The target is a glyoxalase/bleomycin resistance protein/dioxygenase superfamily protein from Pseudomonadota.

Target sequence: MRLDHINISAPIDLLLEVRDFYCSVLGLREGHRPDFARSGFWLYADDQPLVHLVESNVHFESDSPHYLDHVAFRTENLNAVVDKLESLGVSYTKTHVPGGTMRQVFFRDPAGTGIEVNSNQ

Starting antibody Fv, with heavy (HC) and light (LC) chains each numbered sequentially: VH: EVQLVQSGAEVKEPGSSVKVSCKASGGIFDLFPISWVRQAPGQGLEWMGVIIVSDGRTNYAQKFQGRVTITADESTTTVYMELSSLRSDDTALYYCARKGPIVWIGDKPYRKPDPWGQGTLVTVSS VL: AIRMTQSPSSLSASVGDRVTITCRASQSIGRQLNWYQQKPGKAPKVLIYGASKLQSGVPSRFSGSGSGTDFTLTISRLQPEDFATYYCQQSSSLSYSFGGGTKVEIK

Backbone model:
């Protein structure tokens, strides 16, 4: 069993902002997506479509935390992520995993999804 | 910090076209949408359309459908607005503006302020 | 499209007065509202973003409040440089929607 992808569903205007955020901050790339009935985007790391975006008019923002708190991505260049966040004025928290060398950065995407980016470096 | 610098004032005859430029500097060019807004003398602000610079997608206000074309050139970090079939009521100041990002501070979303260009006066002689 | 209704369309006030301008959105926009000040011959200047956040360099006599559909801009002690036209703008979607403007004039 391995994680294949995550899916984010939002109205089209917000979905476009989410796409551009993930591409800029996480270095993902828009790529091939099958012709589904609903509009959307697949965002790739190398050959893997890790993030699926789907247009939806029935998903709404919430001010309350969800039980799914965040999703985490591994990078070899955490400083590049931090530089992008700073250039965008996005608030983030730096921390590290206790008892190890893994550094972590926590922030939110434009839809409010919690994101962790981490590095062993 | 993004700066938007627009092309200079133009005087045009009715029936002609105008192409106004908006050069972006000091930031990531293709990350955020760029809109065009105009203001006729003594009037309010009127949105004309937007380009999603990252993929070239556009959306135009219904009033300008068929007359306006917005394009982007990544090599020069410049967005263009072309308005065709000019008439005297197209005399206005034309502005470009970049949509600010949504950021989360604590639990709350905020849209950061949009930077605006200085404006380009287009005068259509009557 | 989100319609923005701004009132009043104009008002007359004296230096030192408290001025209140309102803006209503046709649907909820959360806190995604900007207030602009525009003086003749100048580009609009952002005063307040996110309904209540002051832009850097904006005097504290300006304040904004509201969320959802109803929003207010307040100038607590009007100064001579505050005579201008004010616009609200929803920032919730990629298409812009502006209020009709409020011209603040010297009484």
């Amino acid at each position: 069993m391995r994680l294949d992808h995550i899916n984010i569903s939002a109205p089209i205007d917000l979905l476009l902002e989410v796409r551009d955020f993930y591409c800029s901050v996480l270095g993902l790339r828009e790529g091939h997506r099958p012709d589904f009935a609903r509009s959307g985007f697949w965002l790739y790391a190398d050959d893997q479509p890790l993030v699926h975006l789907v247009e939806s008019n029935v998903h709404f923002e919430s001010d309350s935390p969800h039980y799914l708190d965040h999703v985490a991505f591994r990078t070899e260049n955490l400083n590049a992520v931090v530089d992008k966040l700073e250039s965008l004025g996005v608030s983030y928290t730096k921390t590290h995993v206790p008892g190890g060398t893994m550094r972590q950065v926590f922030f939110r995407d434009p839809a409010g999804t919690g994101i962790e980016v981490n590095s062993n470096q | 910090e993004v700066q938007l610098v627009q092309s200079g004032a133009e005087v045009k005859e009715p029936g002609s076209s105008v192409k106004v430029s908006c050069k972006a500097s000091g930031g990531i060019f293709d990350l955020f949408p760029i809109s065009w807004v105009r203001q006729a003398p003594g009037q309010g602000l009127e949105w004309m359309g937007v380009i999603i610079v990252s993929d070239g997608r556009t959306n135009y206000a219904q009033k300008f459908q068929g007359r306006v074309t917005i394009t982007a050139d990544e090599s020069t970090t410049t967005v263009y607005m072309e308005l065709s079939s000019l008439r005297s009521d197209d005399t206005a100041l034309y502005y470009c503006a970049r949509k600010g990002p949504i950021v989360w501070i604590g639990d709350k979303p905020y849209r950061k302020p949009d930077p605006w260009g200085q404006g380009t006066l287009v005068t259509v002689s009557s | 499209a989100i319609r923005m209704t701004q009132s009043p369309s104009s008002l007359s006030a004296s230096v030192g007065d408290r001025v209140t301008i309102t803006c209503r959105a046709s649907q909820s926009i959360g806190r995604q509202l900007n207030w602009y000040q525009q003086k003749p011959g100048k580009a609009p200047k952002v005063l307040i973003y996110g309904a209540s956040k002051l832009q850097s360099g904006v005097p504290s006599r300006f304040s904004g409040s509201g969320s959802g559909t109803d929003f207010t801009l307040t100038i607590s002690r009007l100064q001579p440089e505050d005579f201008a036209t004010y616009y609200c703008q929803q920032s919730s979607s990629l298409s812009y929607s502006f209020g009709g403007g409020t011209k603040v004039e010297i009484k």

All structures and binding changes here come from computational prediction, not measurement.

The first candidate, HC I52N, is expected to reduce affinity. In CDR-H2, HC Ile52 grazes the target's Leu16, Arg19 and Asp20. With asparagine, the complex cannot be placed reliably, suggesting that even this lightly engaged hydrophobic side chain helps seat the loop.

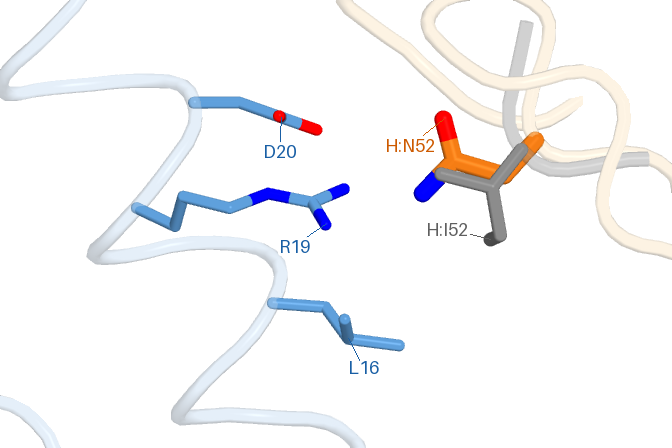
HC I52N near target Leu16, Arg19 and Asp20, with the old side chain gray, the new one orange and target residues blue. The close-ups each come from a single predicted structure, whose polar contacts are dashed; some don't hold up in repeat predictions, and the text doesn't count them.

With HC P101Y, I102L and P109R together in CDR-H3, predicted binding is much stronger. HC Tyr101 rests against target Leu88, which proline only brushed, and HC Leu102 adds target Glu17 to the existing Pro110 contact. HC Arg109 replaces an unengaged proline, forming a salt bridge with target Glu61 and a hydrogen bond to the Pro110 backbone. Better packing and charge pairing may both contribute, and all three substitutions enter the parent sequence.

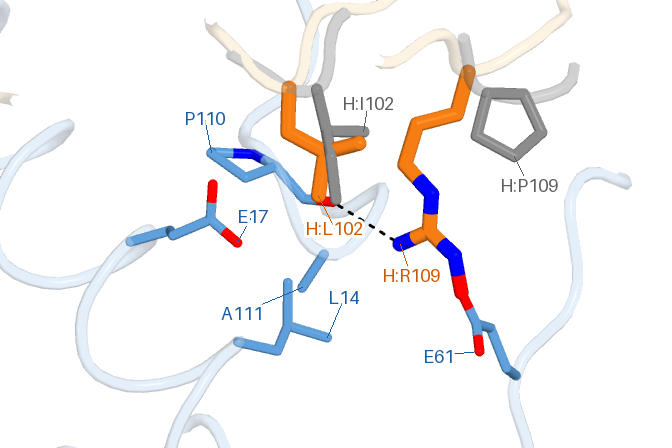
HC I102L and P109R with target Glu17, Glu61 and Pro110.

For HC R57I and I105P with LC S93N, the predicted effect is strongly negative. In the parent, HC Arg57 lies near the like-charged target Arg19, HC Ile105 skims target Gly89 and Ser91, and LC Ser93 skims target Asp13. The candidate yields no dependable pose. Proline might distort CDR-H3, but no single substitution can be blamed.

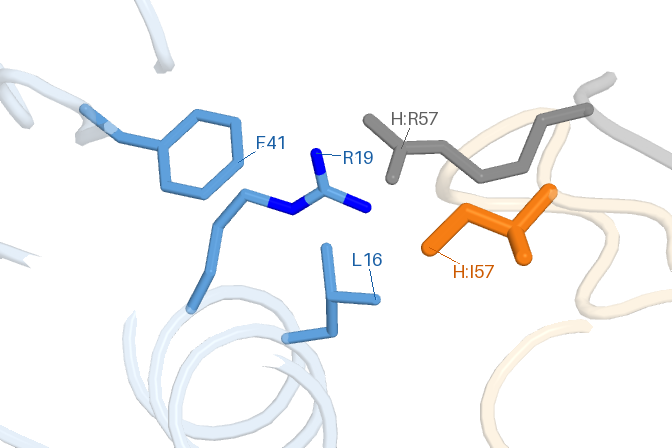
HC R57I, overlaid on the parent's pose, near target Leu16, Arg19 and Phe41.

HC L31F leaves predicted binding essentially unchanged. This CDR-H1 leucine lies against target Asp20, Ser24 and Leu88, whereas phenylalanine retains only Asp20. The larger ring seems tolerated without offering an advantage, and leucine stays.

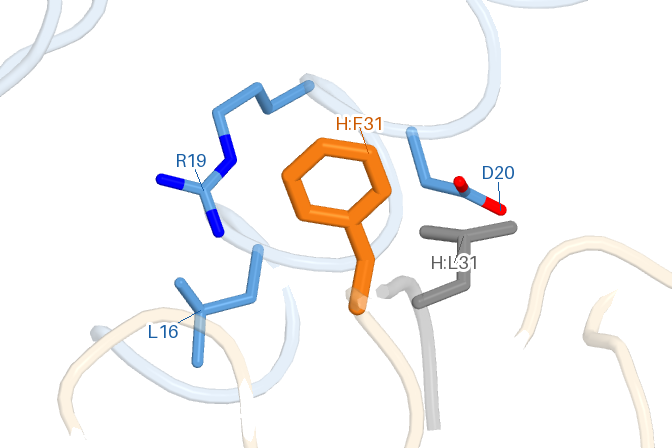
HC L31F near target Leu16, Arg19 and Asp20, with the parent overlaid on the new pose.

Combining HC D55W, L102I and W104M is expected to reduce affinity sharply. HC Asp55 normally pairs with target Arg19, HC Leu102 meets target Glu17 and Pro110, and HC Trp104 lies against target Asp63, Arg108 and Gly112. Losing a complementary charge and a broad ring together may explain why no reliable complex emerges.

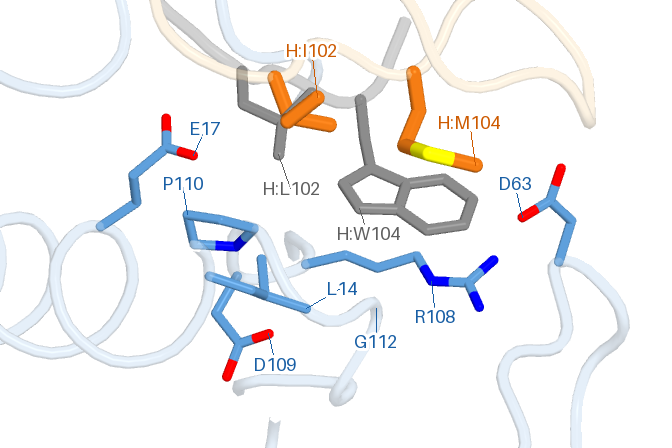
HC W104M and L102I, overlaid on the parent's pose, near target Glu17, Arg108 and Pro110.

The predicted effect of HC P33R is positive. Proline in this CDR-H1 position makes no lasting contact. Arginine lies along target Glu17, hydrogen bonds to the Leu16 backbone and forms a salt bridge with Asp20. A long cation plausibly suits this acidic helix despite the nearby target Arg19, and it joins the parent sequence.

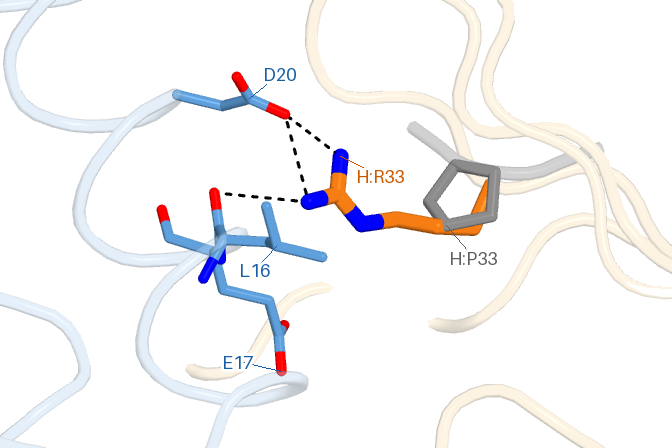
HC P33R with target Leu16, Glu17 and Asp20.

At the same position, HC R33N has a neutral predicted effect. Asparagine gives up the salt bridge and hydrogen bond and only grazes target Glu17, which LC Leu94 now contacts. The earlier gain may therefore owe as much to replacing proline with a polar residue as to charge. The parent keeps arginine.

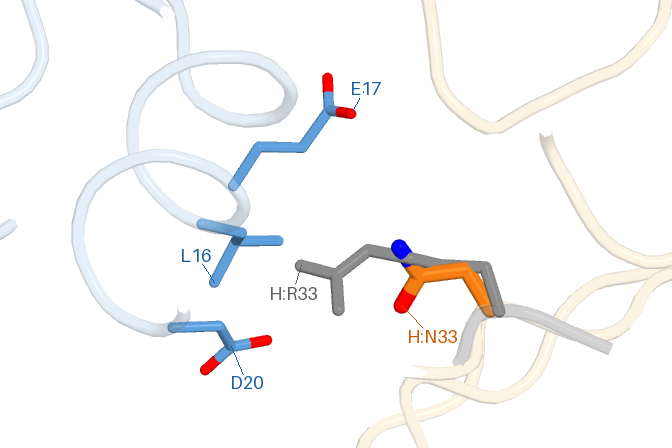
HC R33N with target Leu16, Glu17 and Asp20.

HC D107N is expected to leave affinity about the same. The CDR-H3 aspartate only brushes target Asp63, and asparagine brushes Asp63 and Arg108. Charge appears to matter little at this peripheral site, and the substitution is not retained.

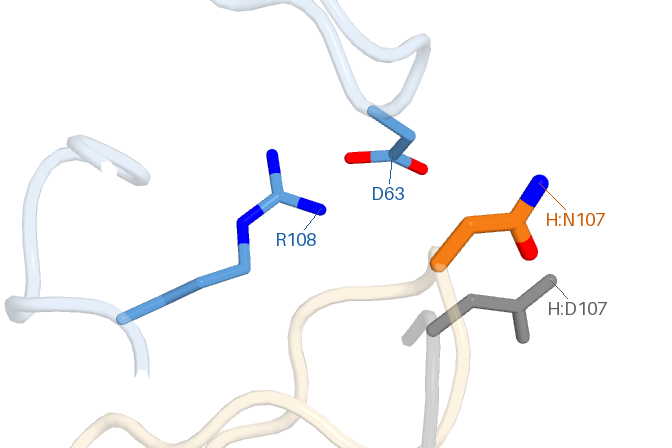
HC D107N beside target Asp63 and Arg108.

Predicted binding is stronger when HC L31F and V53I accompany LC Q32K. HC Phe31 keeps target Asp20 and Leu88 and exchanges Ser24 for Phe21, a suitable aromatic partner. HC position 53 remains out of contact, while LC Lys32 newly grazes target Pro11. HC Arg33 also moves its salt bridge from target Asp20 to Asp13. Since HC L31F alone was neutral in an earlier parent, the gain cannot be assigned to it, and all three are carried forward.

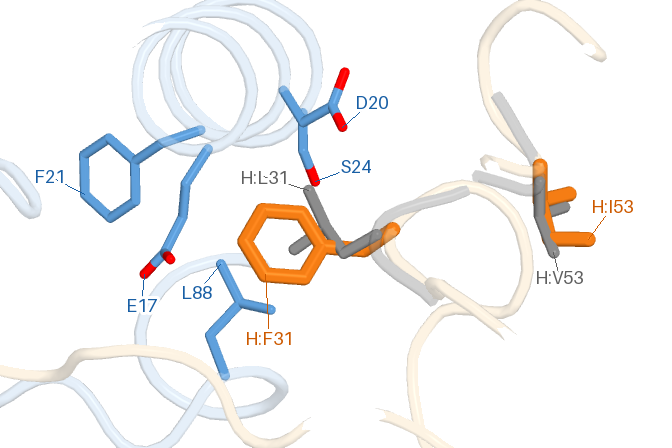
HC L31F and V53I with target Asp20, Phe21, Ser24 and Leu88.

For HC D30N, K99R and D107N, the predicted effect is negative. HC position 30 stays unengaged, HC position 99 grazes target Asp13 with either side chain, and HC Asn107 only brushes target Asp63. These marginal contacts explain little, although HC Arg33 swings from target Asp13 back to Asp20, close to the like-charged Arg19.

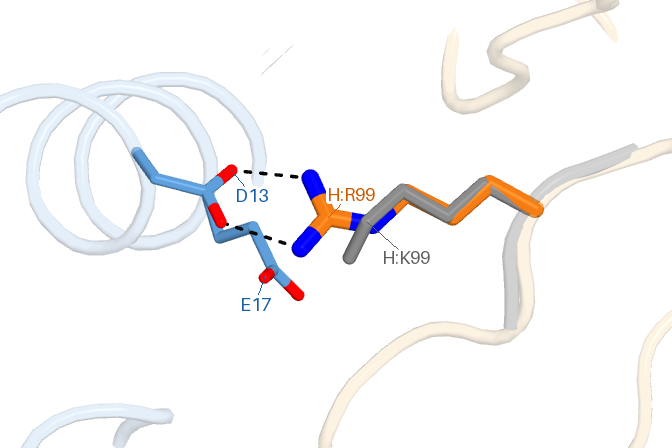
HC K99R near target Asp13 and Glu17.

HC W104F makes little difference to predicted binding. Phenylalanine preserves the contacts with target Asp63, Arg108 and Gly112 and the backbone hydrogen bonding to Ser91. It loses the hydrogen bond to the target Asp109 backbone but lies against that residue, while LC Lys53 and LC Tyr96 gain polar contacts with target Asp63 and Asp13, respectively. An aromatic ring seems sufficient, though the parent retains tryptophan.

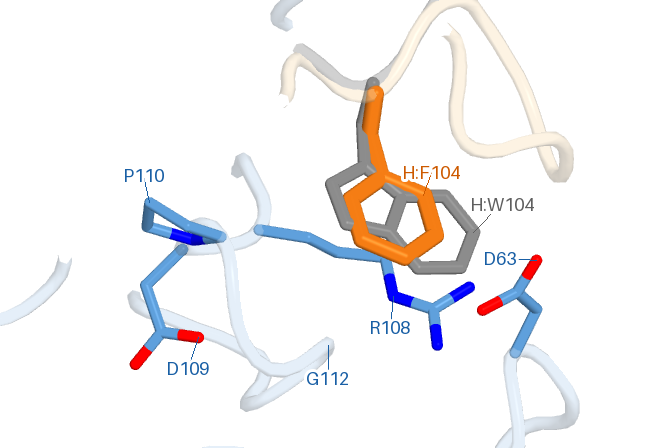
HC W104F with target Asp63, Arg108, Asp109 and Gly112.

When HC D30N and K99R are combined with W104F, predicted binding is weaker. HC Phe104 fits much as it did alone, HC Asn30 makes no contact, and HC Arg99 skims target Asp13 and Glu17. Again HC Arg33 leaves target Asp13 for Asp20. The recurrence implicates HC D30N, K99R or both, perhaps acting through this rearrangement.

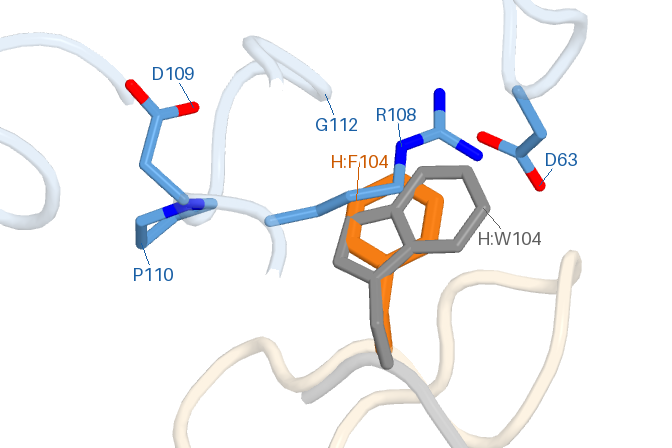
HC W104F with target Asp63, Arg108, Asp109 and Pro110.

The candidate bearing HC R57K, Y101R and W104F is expected to reduce affinity greatly. HC Lys57 loses arginine's contact with target Leu16, and HC Arg101 still meets target Leu88 but lacks tyrosine's hydrogen bond to its backbone. HC Phe104 stays seated, while HC Ile28 leaves target Ser87 and Leu88 and HC Phe31 leaves target Phe21. New salt bridges to target Glu17 apparently cannot offset the lost packing.

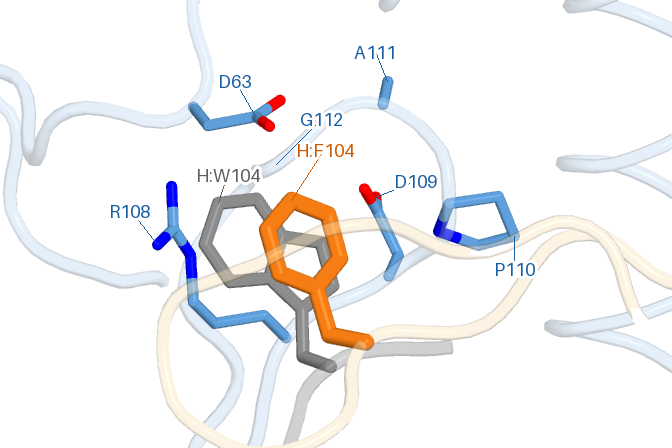
HC W104F with target Asp63, Arg108, Pro110 and Gly112.

HC R33I, R57K and K99R together give much weaker predicted binding. Isoleucine cannot reproduce the salt bridge and hydrogen bond between HC Arg33 and target Asp13, and HC Lys57 again loses target Leu16. HC Arg99 gains a salt bridge with target Glu17, but this seems poor compensation for both losses.

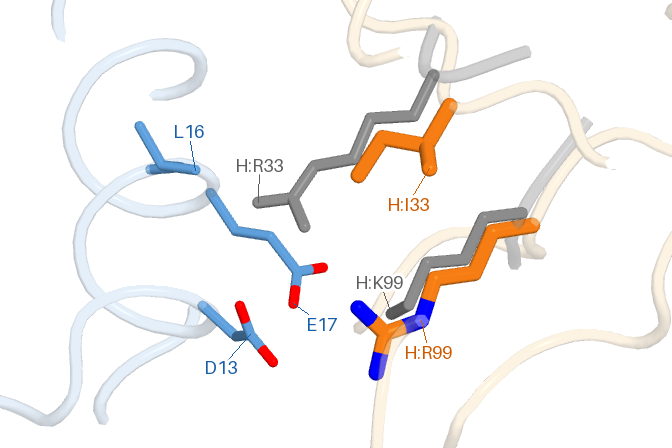
HC R33I and K99R near target Asp13, Leu16 and Glu17.

With HC I28L, predicted affinity holds steady. Both isomers rest against target Ser87 and Leu88, and LC Tyr96 gains a hydrogen bond to target Asp13. This CDR-H1 site appears indifferent to where the side chain branches, and isoleucine remains.

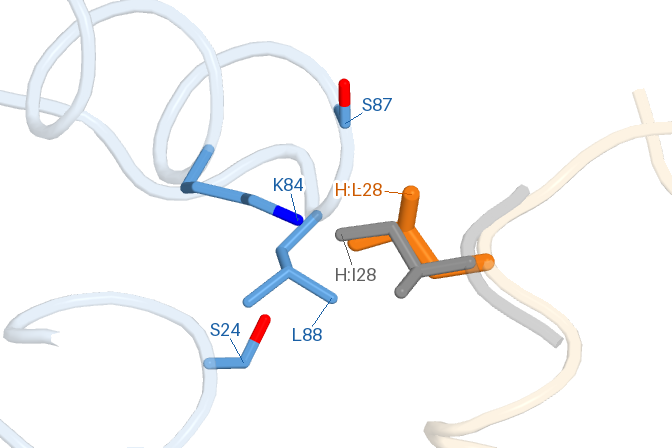
HC I28L with target Ser87 and Leu88.

The predicted effect of HC D55S, L102S and W104F is strongly negative. HC Ser55 gives up the salt bridge to target Arg19, and HC Ser102 loses leucine's close fit and backbone hydrogen bond with target Glu17. HC Arg109 also loses target Glu61, although salt bridges form elsewhere. Because HC W104F alone was neutral, the two small serines are the likelier causes.

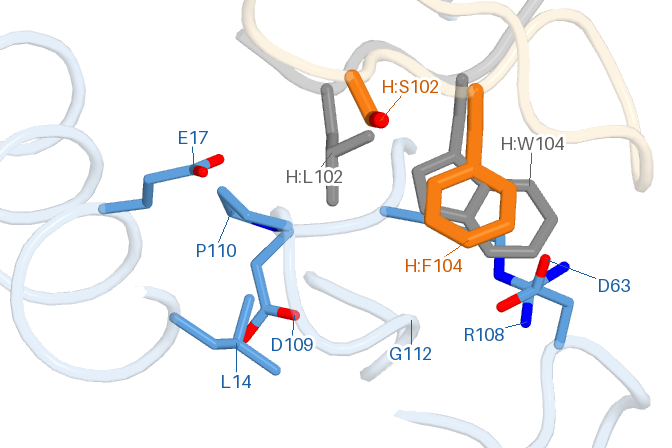
HC W104F and L102S with target Glu17, Asp63, Arg108 and Gly112.

The best design carries HC L31F, P33R, V53I, P101Y, I102L and P109R with LC Q32K. Its interface is confidently modelled, and its predicted binding is much stronger than that of the starting antibody.

Final sequence: VH: EVQLVQSGAEVKEPGSSVKVSCKASGGIFDFFRISWVRQAPGQGLEWMGVIIISDGRTNYAQKFQGRVTITADESTTTVYMELSSLRSDDTALYYCARKGYLVWIGDKRYRKPDPWGQGTLVTVSS VL: AIRMTQSPSSLSASVGDRVTITCRASQSIGRKLNWYQQKPGKAPKVLIYGASKLQSGVPSRFSGSGSGTDFTLTISRLQPEDFATYYCQQSSSLSYSFGGGTKVEIK

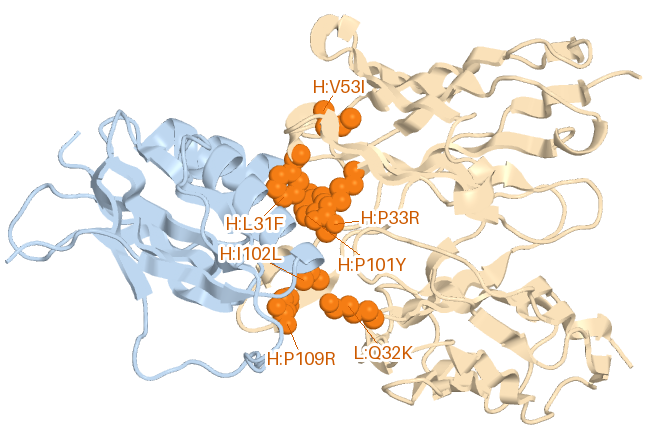
The final complex, with the target pale blue, the antibody pale orange and substituted side chains as orange spheres.

Against this target, the predictions favor hydrophobic packing bordered by matched charges. CDR-H3 supplies an aromatic ring at HC position 104 against target Arg108 and Gly112, HC Tyr101 against target Leu88, HC Leu102 along target Glu17, and HC Arg109 beside target Glu61 and Asp63. In CDR-H1, HC positions 28 and 31 suit hydrophobic side chains near target Leu88, while HC position 33 suits arginine or asparagine facing the acidic helix. In CDR-H2, the favored arrangement keeps HC Ile52, HC Ser54 and Asp55 engaging target Arg19, and HC Arg57 against target Leu16.

The predictions disfavor asparagine at HC position 52. They also argue against replacing HC Asp55 or Arg57, shrinking HC Leu102, removing the ring at HC position 104, or pairing HC D30N with K99R, though this evidence comes only from combined substitutions. An added salt bridge is not expected to rescue a design that gives up established packing.